Q: What surface of the target does this binder cover?

A: It lies across a sheet of strands and the adjoining loops in the radical SAM core domain of Clostridium botulinum tRNA-2-methylthio-N(6)-dimethylallyladenosine synthase, reaching a helix at one edge. Every structure and binding effect described here is computed, not measured.

Q: Here is the target: RKSNVKAFVTIMYGCNNFCTYCVVPYVRGRERSRRPEDIENEIKELVSSGYKEITLLGQNVNSYGKGLEEEITFAQLLRRINEIDGLERLRFMTSHPKDLTLDVVYAIRDCDKLCEQIHLPVQSGSNEILQKMNRHYNKEQYLELAKKIREEIPDVTFSTDIIVGFPGETEEDFEETINLVKEVRYDAAFTFIYSRRNHTPADKMENQIPDDVKHDRFNRLVAAVNEGIVVGN

And the starting 83-residue minibinder: NNREDRMSPFMTRKELLEEGKEIVKKIEDTEDPFLKELREDLKKGIKKLENSKDLPLALQKNLGMDLFYAIYAYHLYVGMYLQ

Co-folded model of the target and the binder:
């Protein structure tokens, strides 16, 4: 009767990251974590109903636990959920490079149900553009994190999001993104052309990039990603 | 590990299209302004992904990720109000 054995479970709401642009179109106030017992009970009910795979959702799941009376981290929540009988596979989305800690990486390494898969949006390989995006990390910090992840989880599937044509992006900035993509060697890099949106700080920035330049950069980045996938085999 | 089947980090082409279409059906008659806009985004994403089989794989995956983010936004939104 069921055609799908996968379900999503939201574990927190809102986001305290004040990025100047966000690919997720909806942000609902300050971060609020659900109680771990409520999350676990929902998953147990889903599993009893025939679901086998759960993806945990939040705009920044790495911040889970802040504001709860009990002391619990996202890594601890993952380890608790991993022990739920009948659950076969666990995933989560979405991580932020500023907030992904090594205890989460260790949970992925250690937990048999937790997929060895990390989606970690980099957005740009340029420190100047990352600062304009208000991302709170630089390319060197990102690269060091990526190196540590691969050291702990050698077979990890590594994916990211990249925005091309963000206001103020120069050709030199874009080439830094190309170089980062080649260095990390993602299994998938999802490329988005920056599109002006009312109500975002980025929409009001100077030095908006012409559409033809955005599309050229998009095509060049897609080619670089394809080249890395084929060679990385 | 079937990397070729994935059009997003977590979902195959088939899974994305099935979930997207199910959501469109669930919110077909909504008057909620956010869900009305999301419904149109989902319809566009579904159509683009359905018509993408002749595109390079990386572009197919970008379309898959666009549809995934619409599905993701739906679940974040209704998790606050409907459950």
């Amino acid at each position: 009767r069921k055609s799908n054995v996968k379900a999503f479970v939201t574990i927190m709401y809102g986001c305290n990251n004040f990025c100047t642009y966000c690919v997720v179109p909806y942000v609902r106030g300050r971060e609020r974590s659900r109680r771990p017992e409520d999350i676990e009970n929902e998953i147990k009910e889903l599993v009893s109903s025939g679901y086998k795979e759960i993806t945990l959702l939040g705009q920044n799941v790495n911040s889970y636990g802040k504001g709860l009376e009990e002391e619990i981290t996202f890594a601890q929540l993952l380890r608790r959920i991993n022990e739920i009988d009948g659950l076969e596979r666990l995933r989560f989305m979405t991580s932020h490079p500023k907030d992904l800690t090594l205890d989460v990486v260790y949970a992925i390494r250690d937990c048999d149900k937790l997929c060895e898969q990390i989606h970690l949006p980099v957005q740009s390989g340029s420190n100047e553009i990352l600062q304009k995006m208000n991302r709170h990390y630089n390319k060197e910090q990102y690269l060091e994190l990526a190196k540590k992840i691969r050291e702990e989880i050698p077979d990890v599937t590594f994916s990211t999001d990249i925005i091309v044509g963000f206001p103020g992006e120069t050709e030199e900035d874009f080439e830094e993104t190309i170089n980062l993509v080649k260095e990390v060697r993602y299994d998938a890099a999802f490329t988005f052309i920056y599109s002006r949106r009312n109500h975002t700080p980025a929409d009001k920035m100077e030095n908006q990039i012409p559409d033809d330049v955005k599309h050229d950069r998009f095509n060049r980045l897609v080619a670089a990603v394809n080249e890395g996938i084929v060679v990385g085999n | 590990n079937n990397r070729e089947d994935r059009m997003s980090p977590f979902m195959t082409r088939k899974e994305l299209l099935e979930e997207g279409k199910e959501i469109v059906k669930k919110i077909e008659d909504t008057e909620d302004p956010f869900l009305k806009e999301l419904r149109e985004d989902l319809k566009k994403g579904i159509k683009k992904l359905e018509n993408s089989k002749d595109l390079p794989l990386a572009l197919q995956k970008n379309l898959g990720m666009d549809l995934f983010y619409a599905i993701y936004a739906y679940h974040l939104y209704v998790g606050m109000y409907l459950q």

What does the binder mutant N1D+F68V+Y77F+Y81E do?

A: It is predicted to be deleterious, so the start remains the baseline. Binder F68 rests against target F8 and M93, which the shorter valine no longer reaches. The other edited positions have no stable contact, making the lost ring the likeliest cause, though it is not isolated.

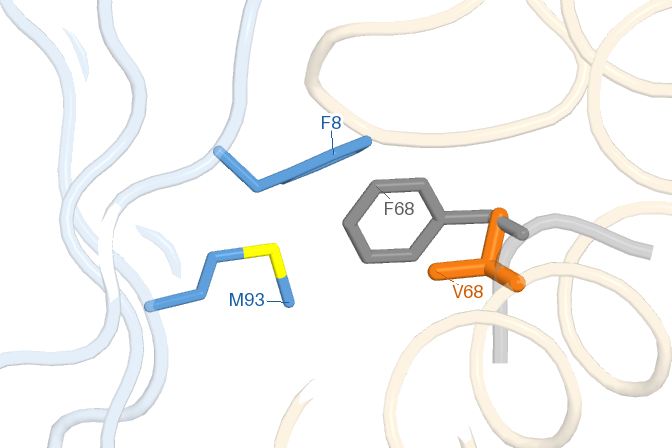
F68V beside target F8 and M93, with the old side chain gray, the new one orange and target residues blue. The close-ups each come from a single predicted structure, whose polar contacts are dashed; the text counts only contacts that most of the models share.

Q: And E4K+M11L+F34Y+Q83F?

A: This mutant is predicted to be beneficial and becomes the baseline. Where binder Q83 had no lasting contact, F83 lies against target M12, Y13 and R34. Binder position 34 moves from target Y26 to P25, while binder L11 only grazes the surface and K4 stays free. The added aromatic contact may help, but the edits share the credit.

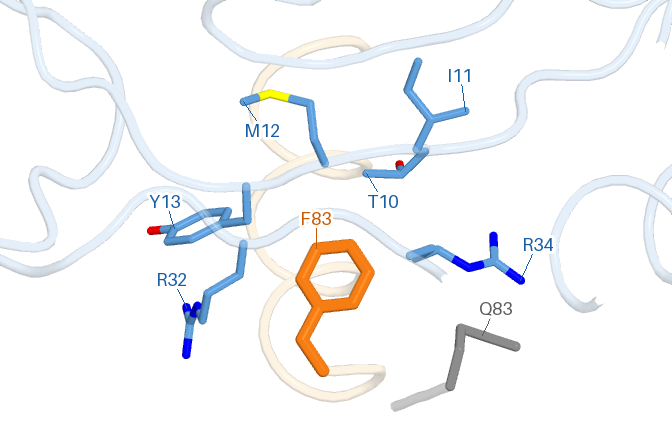
Q83F near target M12, Y13 and R34, with the old binder laid onto the new pose.

Q: What about A58R+M80F?

A: It is predicted to be strongly deleterious. In the baseline, binder A58 meets target V222 and binder M80 meets target Y13. The mutant cannot be placed reliably, so crowding by a long, charged arginine at the target helix is only a guess.

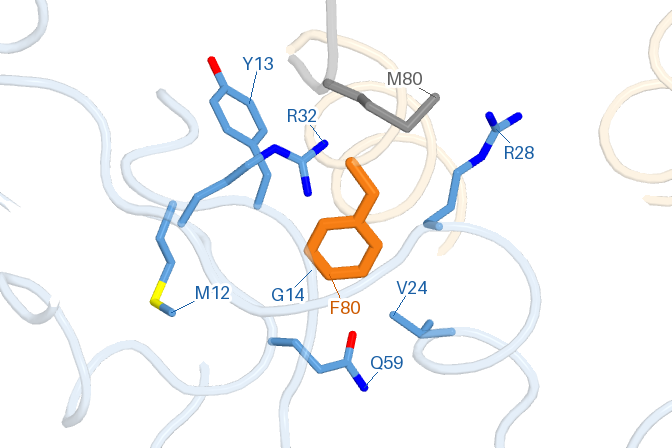
M80F among target residues including Y13, R32 and Q59.

Q: How does P9I+E15W+K61L+Y69F fare?

A: Strongly deleterious is the prediction, with no dependable arrangement of the complex. The edits remove the charge that pairs binder E15 with target K6, and the hydroxyl that bonds binder Y69 to target D161. They also replace the proline lying against target H119 and F190. Any of these could matter.

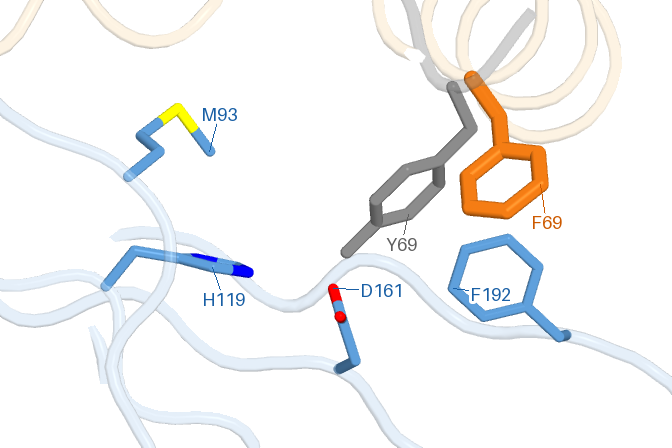
Y69F with target M93, H119, D161 and F192.

Q: And E15Q+M65F?

A: This too is predicted to be strongly deleterious, and its position on the target is uncertain. Glutamine cannot keep the salt bridge to target K6, and a rigid ring may fit poorly where flexible methionine meets target F190 and F192. The two effects cannot be separated.

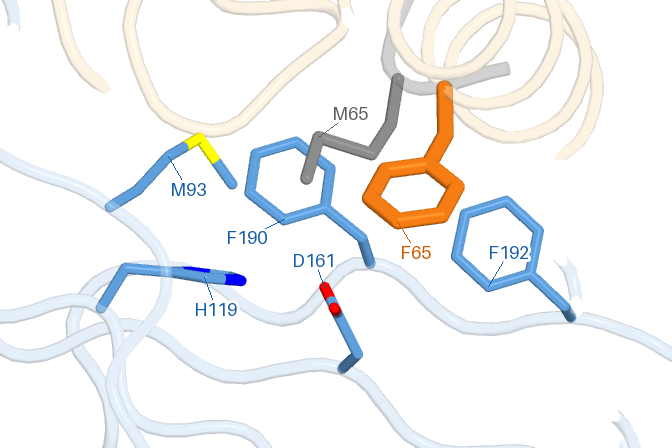
M65F near target H119, F190 and F192.

Q: What comes of R6I+S8P+H75Y+L76Y?

A: The combination is predicted to be strongly deleterious, although it removes a positive charge near target R91. Binder H75 sits against target F8 and L57, and binder L76 against target L57 and G58. Two tyrosines might overfill that space, but there is no trustworthy complex to confirm it.

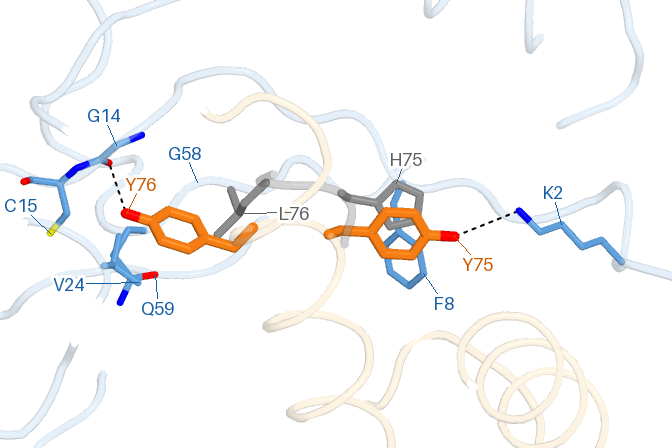
L76Y and H75Y near target F8, V24, G58 and Q59.

Q: What does Y72R+M80F do?

A: It is predicted to be deleterious. Arginine keeps the tyrosine's contact with target L57 and hydrogen bond to T94, but loses the bond to the target's G58 backbone. Binder position 80 trades target Y13 for R32. Since M80F allows a defined complex here, A58R looks the likelier source of the earlier, larger loss.

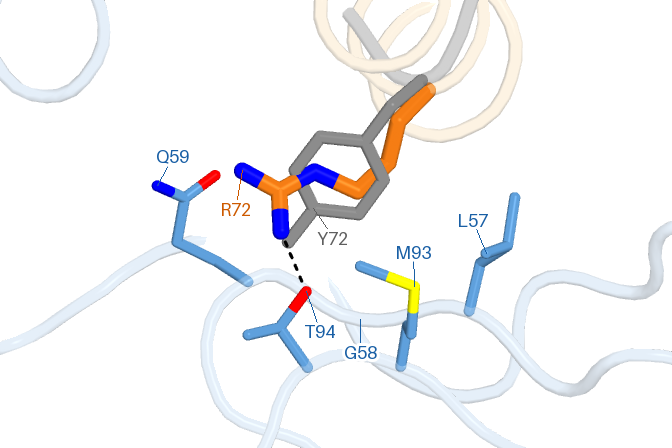
Y72R beside target L57, G58 and T94.

Q: And K4L+I71S?

A: The prediction is again deleterious. Binder position 4 makes no stable contact either way, and I71 only brushes target F8, a touch that serine loses. Elsewhere, binder R3 and F83 let go of target T157 and M12, respectively. The edited residues' own contacts explain little.

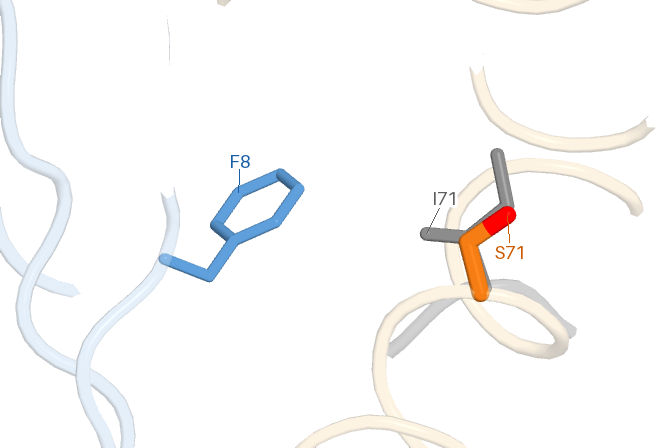
I71S next to target F8.

Q: How about M7E+D66Q?

A: That pair is predicted to be beneficial and is carried forward. Binder D66 only skimmed target F192, whereas Q66 settles against target F190; binder position 7 gives up its faint contact with that ring. An uncharged amide may suit this aromatic patch better than a carboxylate. The binder also shifts, bringing its F10 to target H119 and bonding its L57 backbone to target N226, so neither edit alone earns the credit.

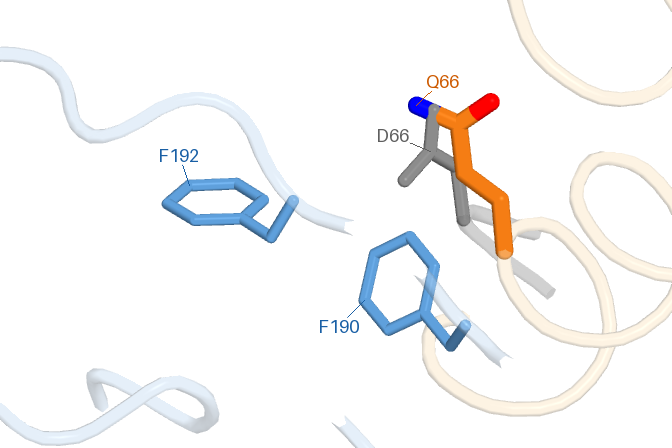
D66Q with target F190 and F192.

Q: What happens with N2R+F10E+Y34F+I71K?

A: It is predicted to be strongly deleterious, leaving no reliable placement. Binder F10 nestles among target R91, M93, Q117 and H119, and binder I71 now leans on target F8. Putting charges at both nonpolar contacts seems costlier than the other edits, though that is an inference.

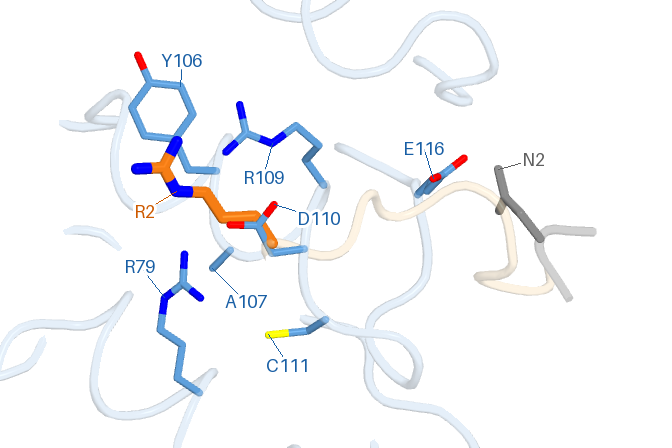
N2R near target R109, D110 and E116, with the mutant laid onto the earlier design's pose.

Q: And A58S+I71L?

A: These edits are predicted to be deleterious. Binder A58 fits against target V225 and N226, with a backbone bond to the latter, while serine barely reaches that helix. Leucine loses target F8, and the binder shifts, drawing its F10 away from target Q117 and H119. Exact shape may matter at either site.

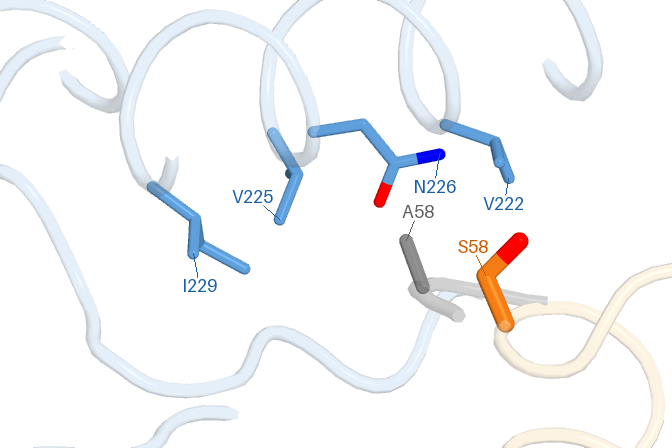
A58S beside target V222, V225, N226 and I229.

Q: What of A58P+F83K?

A: It is predicted to be neutral, and the baseline stays. Proline keeps contact with target N226 as the binder shifts. Lysine gives up the ring's broad contact with target T10 to Y13 and R32 to R34, and forms a salt bridge with target E42 despite the like charge of nearby R34. Gains and losses may cancel.

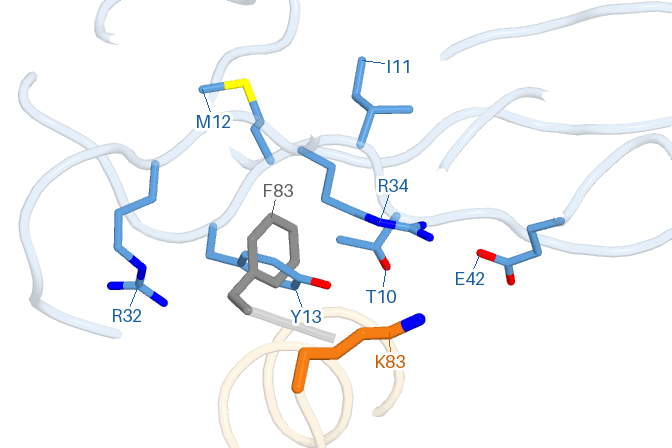
F83K near target Y13, R34 and E42.

Q: How does Y34F+Y69H compare?

A: This mutant is predicted to be deleterious. Histidine keeps the hydrogen bond to target D161, but loses the tyrosine's bond to target H119 and its contacts with V24, M93 and F190, meeting F192 instead. Binder F34 still touches target Y26, so position 69 seems the likelier cause.

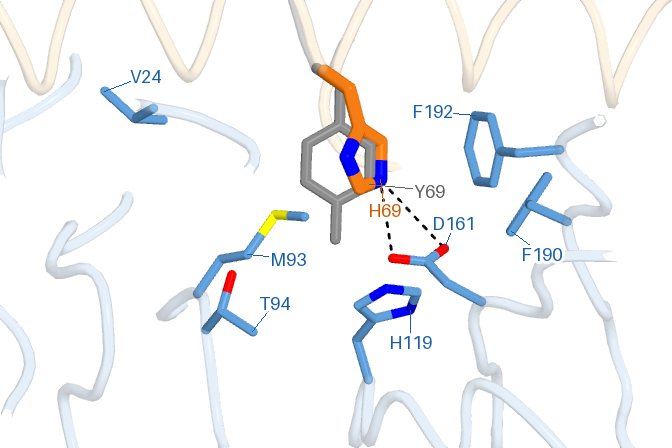
Y69H among target M93, H119, D161, F190 and F192.

Q: And A73D?

A: It is predicted to be beneficial and joins the baseline. Alanine had no persistent contact, whereas aspartate forms a salt bridge with target R28, which also gains a hydrogen bond from binder Y34. This edit is isolated, and charge pairing is the probable reason.

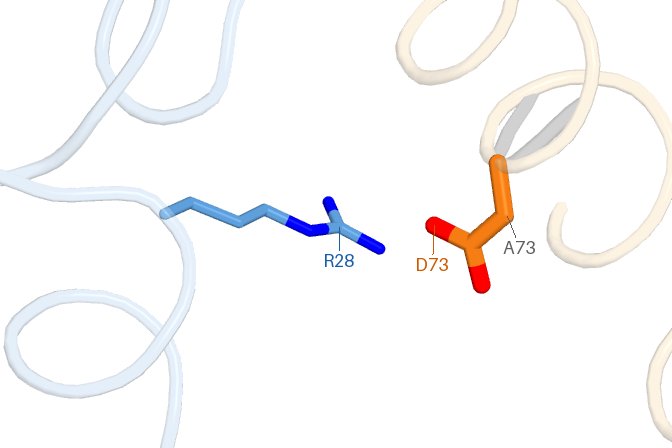
A73D with target R28.

Q: What does L76F do?

A: The edit is predicted to be deleterious. Phenylalanine keeps leucine's contacts with target T10, Y13, L57 and Q59 and adds G58. However, binder Y34 loses its bond to target R28, and binder F10 and F83 lose target T55 and S33, respectively. The larger ring may disturb the fit elsewhere.

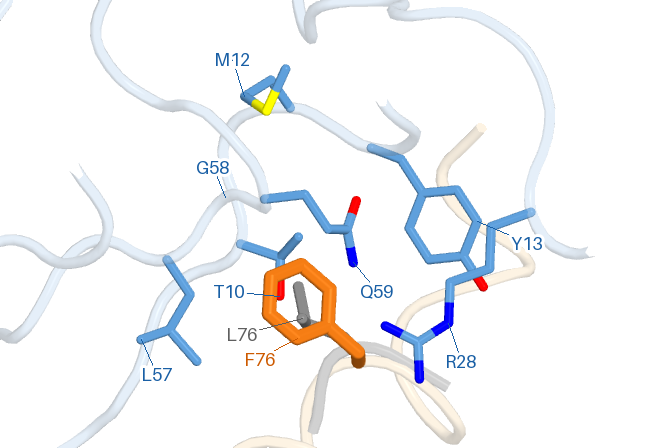
L76F near target T10, Y13, L57, G58 and Q59.

Q: Which design comes out best overall?

A: The one carrying E4K+M7E+M11L+F34Y+D66Q+A73D+Q83F, together predicted to be strongly beneficial relative to the start: NNRKDRESPFLTRKELLEEGKEIVKKIEDTEDPYLKELREDLKKGIKKLENSKDLPLALQKNLGMQLFYAIYDYHLYVGMYLF

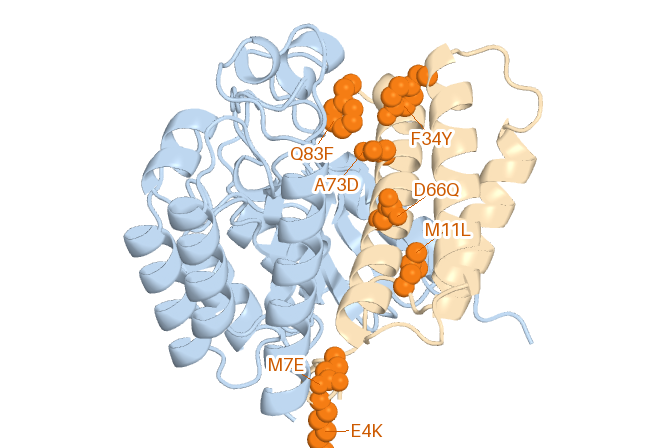
The whole final complex, with the target pale blue, the binder pale orange and side chains that differ from the start as orange spheres.

Q: So what does this target want from a binder?

A: The predictions favor a helix that lays nonpolar side chains across the target's strands, anchored by polar bonds. Binder F68, helped by F10 from a loop, covers the area around target F8 and M93. Tyrosines suit binder positions 69 and 72, the first bonding to target H119 and D161, the second to target G58 and T94. Binder M65 and Q66 cover target F190, while binder N62 bonds to the backbone of target T191.

Around this core, they favor acids at binder 15 and 73, facing target K6 and R28, along with a compact alanine or perhaps proline at binder 58, isoleucine at 71 and leucine at 76. Phenylalanine at binder 83 covers the target's loops, though lysine may serve too.

They disfavor an aromatic ring at binder 76. Less certainly, because those edits came in groups, they disfavor shrinking binder 68, replacing either anchoring tyrosine, losing the acid at 15, placing a ring at 65, or putting a charge at 10, 58 or 71.